# A nanobody against acylphosphatase, mutant by mutant

The starting design is a nanobody (VHH) that sits against its target, acylphosphatase, using all three CDR loops and part of its framework.

Target sequence: MSEEKRVKLVIFGIVQGVFYRTSAIKEAKMLTIVGWIKNRSDSSVECIAEGTRSNLEKFISWCKNGPPHAKVERIDVEWLEPTNEFTNFEIKYY

Starting design: DVQLQASGGGSVQAGGSLRLSCVASQNLGVDWGLGWYRQVPGSQRERVALIGEYGTLYAGSVEGRFTISRDNAKNSIYLQMNNLKPEDSAVYYCRASSSRSYWGQGTQVTVSS

A model of the two together, with the target as the first chain:
């Protein structure tokens, strides 16, 4: 069953200025994840992701490591009801 | 720039099948997001099916009836549409996304009762 799920992630550590968001886009496209990712003013990265439960779990696992120069210290994970509103995966700048 | 050419649309009775094809002007990388979308006049463009290196995602309304696939050697993306319903009538667009998104021009699918 391909029921969509939704997750909110807040990723803390050395995660801005290390190509985290651009690397996440590549991973999301390979896993057919839709949603958005953005930098927060507190230096964390925030993401809303929808996809299958299995592929979201793989995406979260990738996010725990991130790209080579990232140093992920903590990820807050909140599972949510899907909205099915997203057509792609994009960087938000606001 | 990548150019995408969509084809395979047409008119069919409910219960019928169609196979859409989308050919890219260059190689589509493994980390590209590929998909089919559809649009009825006056509505927003809707996600139908996505394919990536490690998975697929289908809209609930088409699951079990439509199958997305890719052929990297032919730079092509396909949508097999089975058990078609009148509500599947739309213009279907293929999309390939890397650092930018590229869209095909669309192919009309019309399903009559």

All structures and effects on binding here are computed, so they are plausible estimates rather than measurements. Residues are numbered sequentially along each chain, not by an antibody scheme, and belong to the nanobody unless marked as the target's.

Asp31, Glu53 and Tyr54 gather around the target's helical Met30, while Ser97 and Ser98 hydrogen-bond to target Lys29. Leu50 rests on target Thr32, and Leu57 on the target's strand residues Glu4 and Gly51. From the framework, Arg47 forms a salt bridge with target Glu4, and Tyr37 meets a target loop at Thr87. Each mutant is made from the best design so far, the incumbent, and compared with it.

## 1. Glu53Tyr

Q: Is the Glu53Tyr mutant predicted to bind more or less avidly than the starting design?

A: More avidly, and it becomes the incumbent. Both residues at this CDR2 position lie against target Met30 and share a backbone hydrogen bond with it. An aromatic ring may suit methionine better than a carboxylate does in this pose.

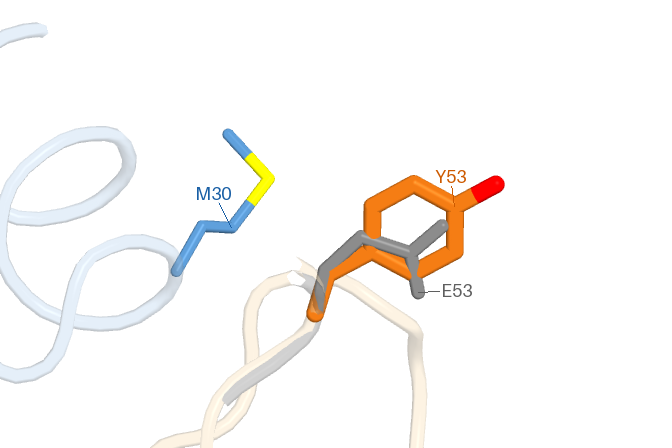
Glu53Tyr beside target Met30, with the old side chain gray, the new one orange and the target blue. Dashes in these pictures mark polar contacts in a single prediction; a bond that most other predictions lack is treated as absent in the text.

## 2. Leu50Phe and Arg100Ser

Q: Is predicted binding preserved with Leu50Phe and Arg100Ser?

A: No, it is greatly reduced. Leu50 in CDR2 touches target Thr32, while Arg100 in CDR3 has no lasting contact. The mutant cannot be placed reliably, and neither mutation can be blamed alone.

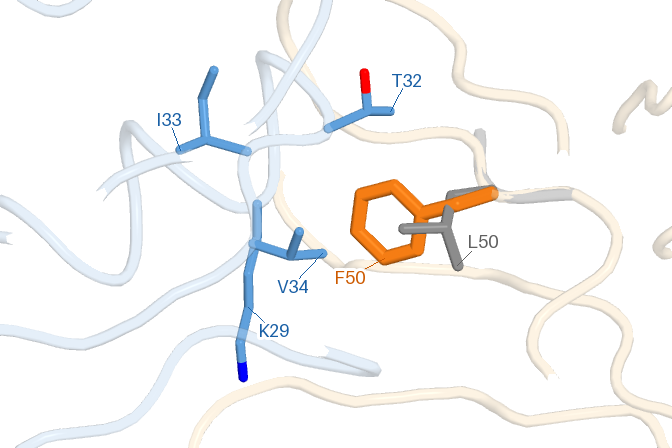
Leu50Phe laid onto the incumbent's pose, near target Lys29, Thr32 and Val34.

## 3. Gly33Asn and Gly52Asn

Q: Do Gly33Asn and Gly52Asn loosen the hold on the target?

A: No, the predicted hold becomes firmer, and both are kept. The glycines only graze the target. Now Asn33 in CDR1 hydrogen-bonds to target Asn88, and Asn52 in CDR2 to the target's Thr32 and Lys29 backbone.

The pose also shifts: Arg47 gains a salt bridge to target Glu50 and a backbone bond to target Asn84, while Tyr37 loses its bond to target Thr87. The small amides plausibly satisfy polar groups that glycine cannot reach, though their separate shares are unknown.

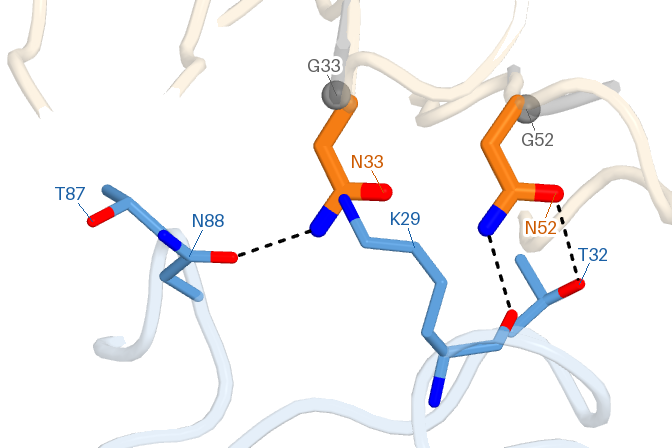
Gly52Asn and Gly33Asn near target Lys29, Thr32, Thr87 and Asn88, with the old binder laid onto the new pose.

## 4. Asp31Asn

Q: After Asp31Asn, does binding go down?

A: Yes, predicted binding falls steeply. This CDR1 residue keeps its backbone hydrogen bond to target Lys29, and Gly55 and Tyr58 even gain backbone bonds, so the contacts do not explain the fall. Losing a negative charge near that lysine may matter.

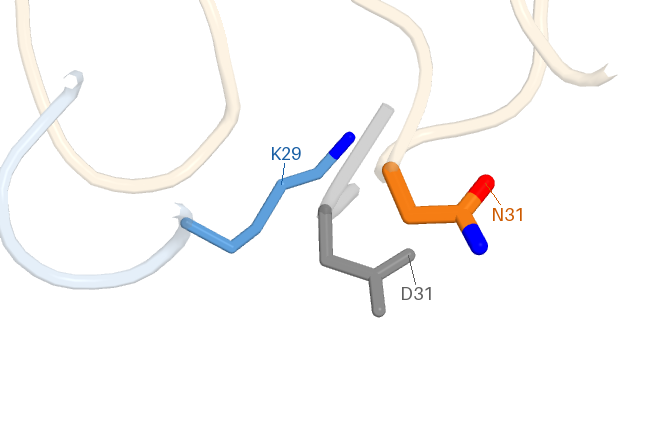
Asp31Asn beside target Lys29.

## 5. Leu57Thr and Tyr58Val

Q: Can I introduce Leu57Thr and Tyr58Val without losing binding?

A: No, binding is expected to drop sharply. In CDR2, Leu57 covers the target's Glu4 and Gly51, and Tyr58 brushes that same glutamate. Shorter, branched replacements might not reach these strands, but no dependable pose confirms this.

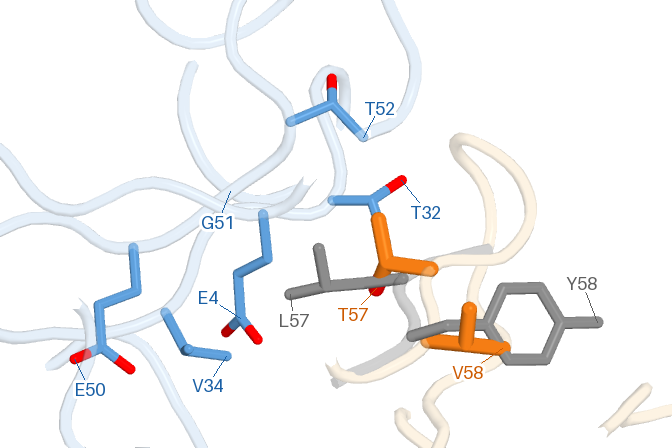
Leu57Thr and Tyr58Val laid onto the incumbent's pose, near target Glu4, Glu50 and Gly51.

## 6. Asn33Lys and Ser98Thr

Q: Does Asn33Lys with Ser98Thr count as a gain-of-binding mutant?

A: No, it loses much of its predicted binding, and its placement is uncertain. Asn33 hydrogen-bonds to target Asn88, which Ser98 in CDR3 only skims. A long, charged lysine may fit poorly in place of the amide, though the threonine could contribute.

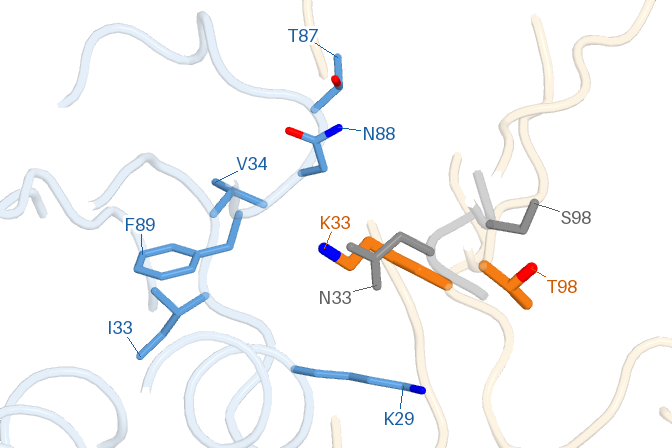
Asn33Lys and Ser98Thr near target Lys29, Thr87 and Asn88.

## 7. Leu50Phe and Tyr53Glu

Q: With Leu50Phe and Tyr53Glu, does the nanobody bind more or less avidly than the incumbent?

A: More avidly, by prediction, and both are carried forward. Leu50 makes only glancing contacts by now, whereas Phe50 settles onto the target's Thr32 and Val34. Tyr53 no longer has a steady partner, and the restored Glu53 forms a salt bridge with target Lys29. Gly55 gains a backbone bond to target Thr32, while Asp31 loses its bond to target Lys29.

Fuller packing and charge pairing may both help. The contrast with mutants 1 and 2 suggests that a residue's value depends on the pose and the accompanying mutations.

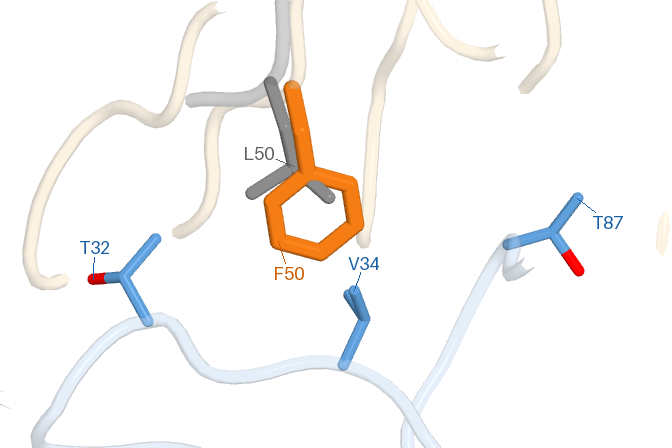
Leu50Phe near target Thr32, Val34 and Thr87.

## 8. Phe50Leu and Asn52Arg

Q: Is binding preserved with Phe50Leu and Asn52Arg?

A: No, it is predicted to be far weaker, with no trustworthy pose. The pair removes both the ring lying on target Thr32 and the amide bonded to it, and either loss could be responsible.

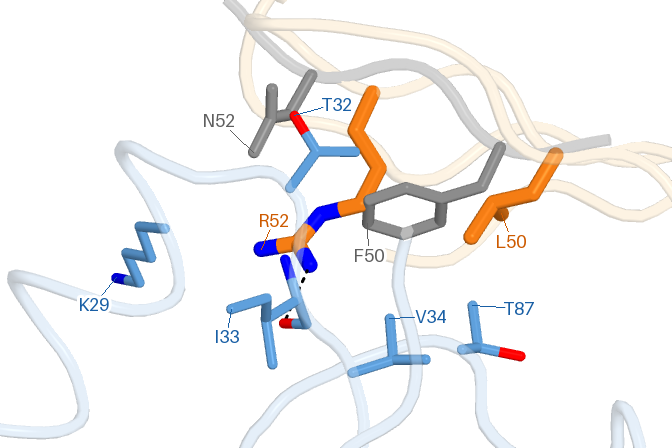
Asn52Arg and Phe50Leu near target Lys29, Thr32 and Val34.

## 9. Asn52Glu

Q: Does Asn52Glu weaken the nanobody's hold?

A: Yes, the modelled hold is much reduced, and the pose is unresolved. Asn52 can donate a hydrogen bond to the backbone of target Lys29. Glutamate is longer, charged and unable to donate, which probably makes it a poor match.

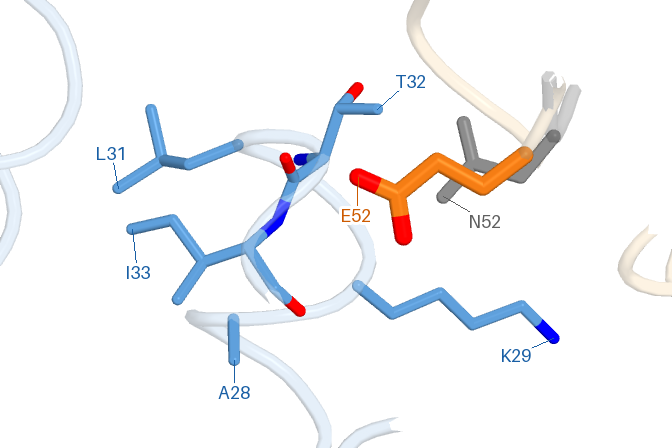
Asn52Glu laid onto the incumbent's pose, near target Lys29, Leu31 and Thr32.

## 10. Ser97Val and Ser98Leu

Q: Does binding go down after Ser97Val and Ser98Leu?

A: Yes, computed binding goes far down. Neither CDR3 serine has a stable contact in the incumbent. Val97 now presses on the target's Thr87 and Asn88, while Leu98 finds no partner. Asn33 and Tyr37 gain hydrogen bonds to target Thr87, but Tyr37 and Trp103 stop packing against it and Arg95 loses its bond to that residue's backbone. The exchange appears unfavorable.

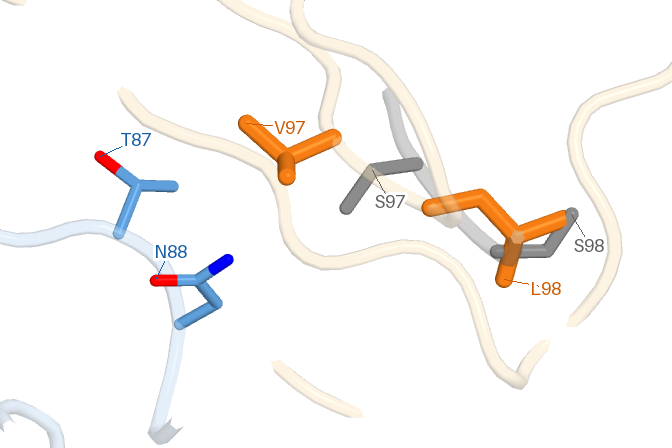
Ser97Val and Ser98Leu near target Thr87 and Asn88.

## 11. Asn52Tyr and Gly55Arg

Q: Can I make Asn52Tyr and Gly55Arg without worrying about binding?

A: No, a large drop is predicted. Asn52 and the backbone of Gly55 both hydrogen-bond to target Thr32. Bulky replacements may crowd this part of CDR2, although the mutant's position is too uncertain to tell.

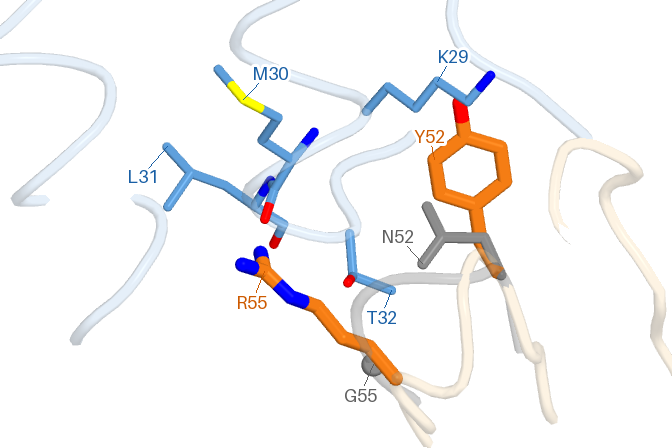
Asn52Tyr and Gly55Arg laid onto the incumbent's pose, near target Lys29, Met30 and Thr32.

## 12. Phe50Tyr and Gly55Tyr

Q: Should Phe50Tyr with Gly55Tyr be considered a gain in binding?

A: No, it is a heavy predicted loss, and no convincing pose emerges. One mutation adds a hydroxyl to the ring against the target's Thr32 and Val34, and the other adds bulk where the backbone meets target Thr32. Either might disturb the fit.

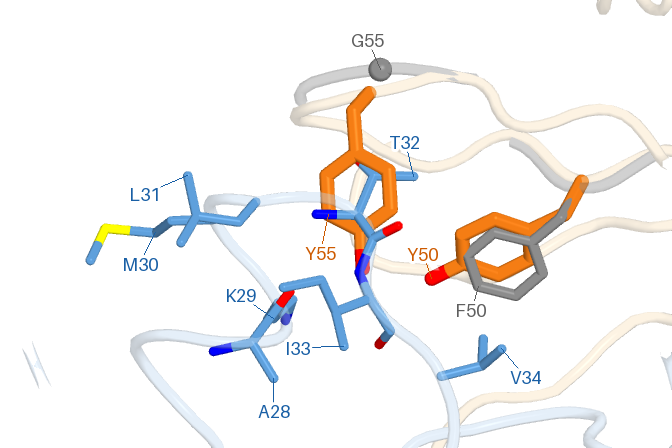
Phe50Tyr and Gly55Tyr laid onto the incumbent's pose, near target Met30, Thr32 and Val34.

## 13. Ser97Val

Q: Does Ser97Val alone make binding more or less avid?

A: Far less avid, as modelled. Val97 only brushes the target's Thr87 and Asn88, yet Arg95 again loses its bond to the backbone of target Thr87, and Trp103 its packing there. Leu57 also moves from target Glu4 to target Thr32. Valine is thus costly without Ser98Leu, perhaps because it unsettles its neighbors' contacts.

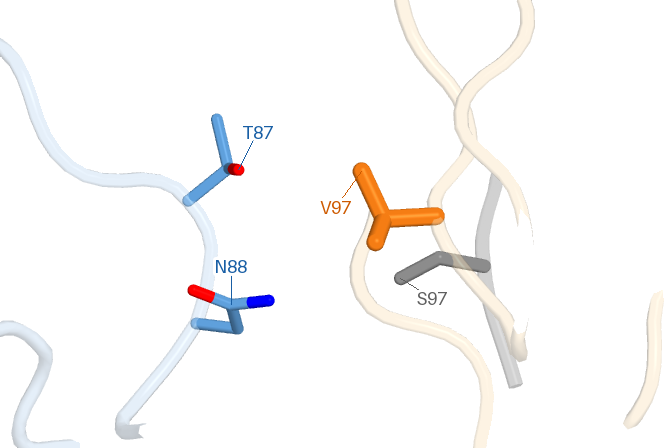
Ser97Val near target Thr87 and Asn88.

## 14. Asn52Arg and Ser97Ala

Q: Does binding survive Asn52Arg with Ser97Ala intact?

A: No, it is severely reduced in the prediction, which offers no reliable placement. Ser97 has no steady contact to lose, so suspicion falls on the hydrogen bonds of Asn52. However, mutant 13 shows that position 97 can matter too.

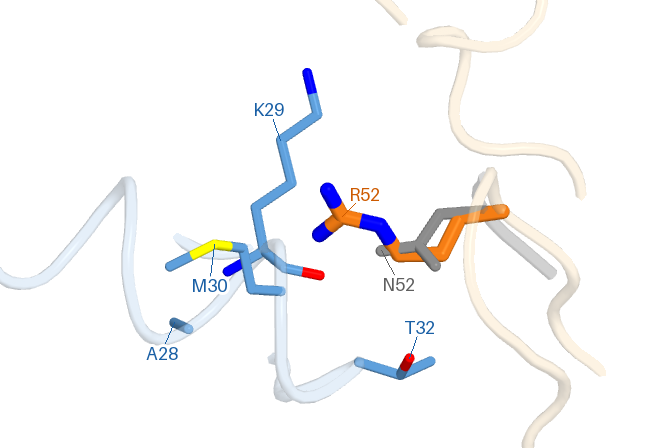
Asn52Arg laid onto the incumbent's pose, near target Lys29, Met30 and Thr32.

## 15. Phe50Leu and Asn52Lys

Q: Do Phe50Leu and Asn52Lys reduce the grip on the target?

A: Yes, the predicted grip is far weaker. Lys52 still lies against target Thr32 but lacks the asparagine's hydrogen bonds, and Leu50 scarcely reaches the target's Val34 and Thr87. The salt bridge from Glu53 to target Lys29 also disappears. Thinner packing and a positive charge near that lysine may both contribute.

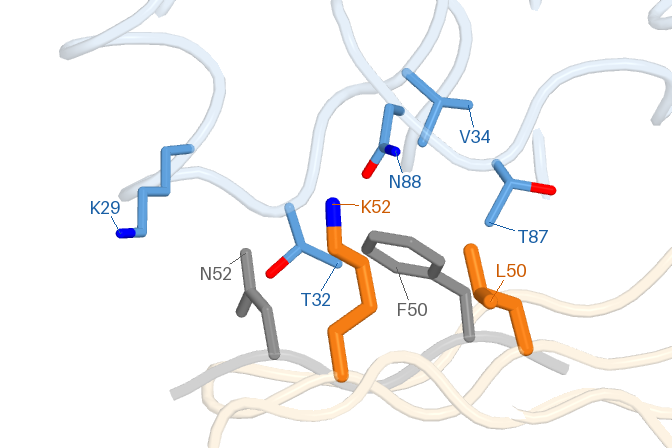
Asn52Lys and Phe50Leu near target Lys29, Thr32 and Val34.

## 16. Asp31Tyr and Leu57Phe

Q: After Asp31Tyr and Leu57Phe, does binding fall?

A: Yes, it is expected to fall a long way. Asp31 lightly touches target Lys29, and Leu57 fits against the target's Glu4 and Gly51. Lost charge or added bulk could be the cause, but without a credible pose this remains conjecture.

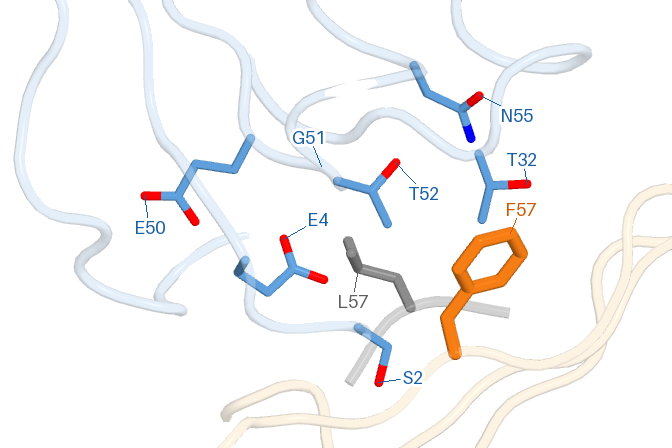
Leu57Phe near target Glu4, Thr32 and Gly51.

## 17. Gly55Asn

Q: Can I adopt Gly55Asn without sacrificing binding?

A: No, predicted binding drops greatly, and the pose becomes doubtful. Gly55 bonds to target Thr32 through its backbone. Together with mutants 11 and 12, this single mutation suggests that the loop needs glycine's small size or backbone freedom.

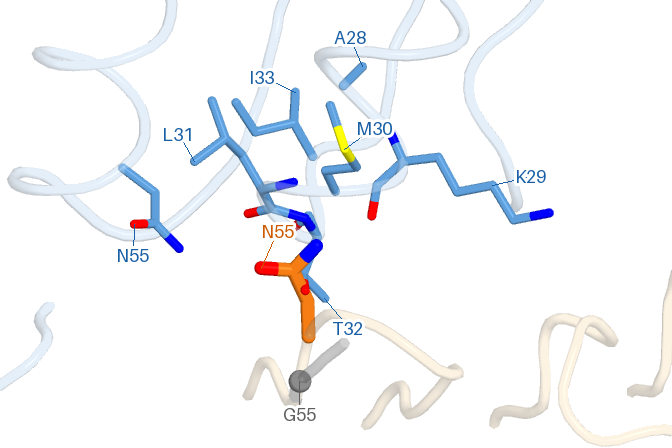
Gly55Asn laid onto the incumbent's pose, near target Met30, Leu31 and Thr32.

## The final design and what the target wants

Mutant 7 is the best overall and is predicted to bind far better than the start, with a confidently modelled interface. It carries Gly33Asn, Leu50Phe and Gly52Asn, with position 53 back at glutamate.

Final design: DVQLQASGGGSVQAGGSLRLSCVASQNLGVDWNLGWYRQVPGSQRERVAFINEYGTLYAGSVEGRFTISRDNAKNSIYLQMNNLKPEDSAVYYCRASSSRSYWGQGTQVTVSS

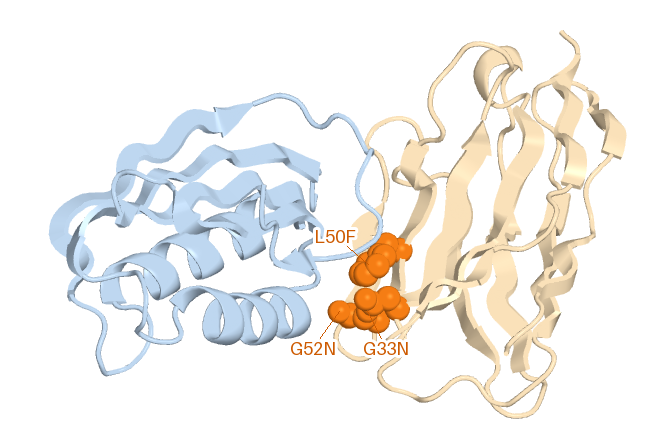
The final complex, with the target pale blue, the nanobody pale orange and side chains that differ from the start as orange spheres.

The predictions favor a CDR2 fitted closely around target Thr32: phenylalanine at 50 for packing, a small hydrogen-bonding amide at 52, and glycine at 55. In this pose they also favor an acid at 53 facing target Lys29, and retain Tyr54 against the target helix and Leu57 against its strands. Outside CDR2, Arg47 pairs with the target's Glu4 and Glu50, while Tyr37, Arg95 and Trp103 surround target Thr87, although no mutant tests these residues directly.

The predictions disfavor long or charged residues at 52, added side chains at 55, asparagine in place of Asp31, and valine at 97. Overall, they favor new contacts that leave the arrangements around the target's Thr32 and Thr87 intact.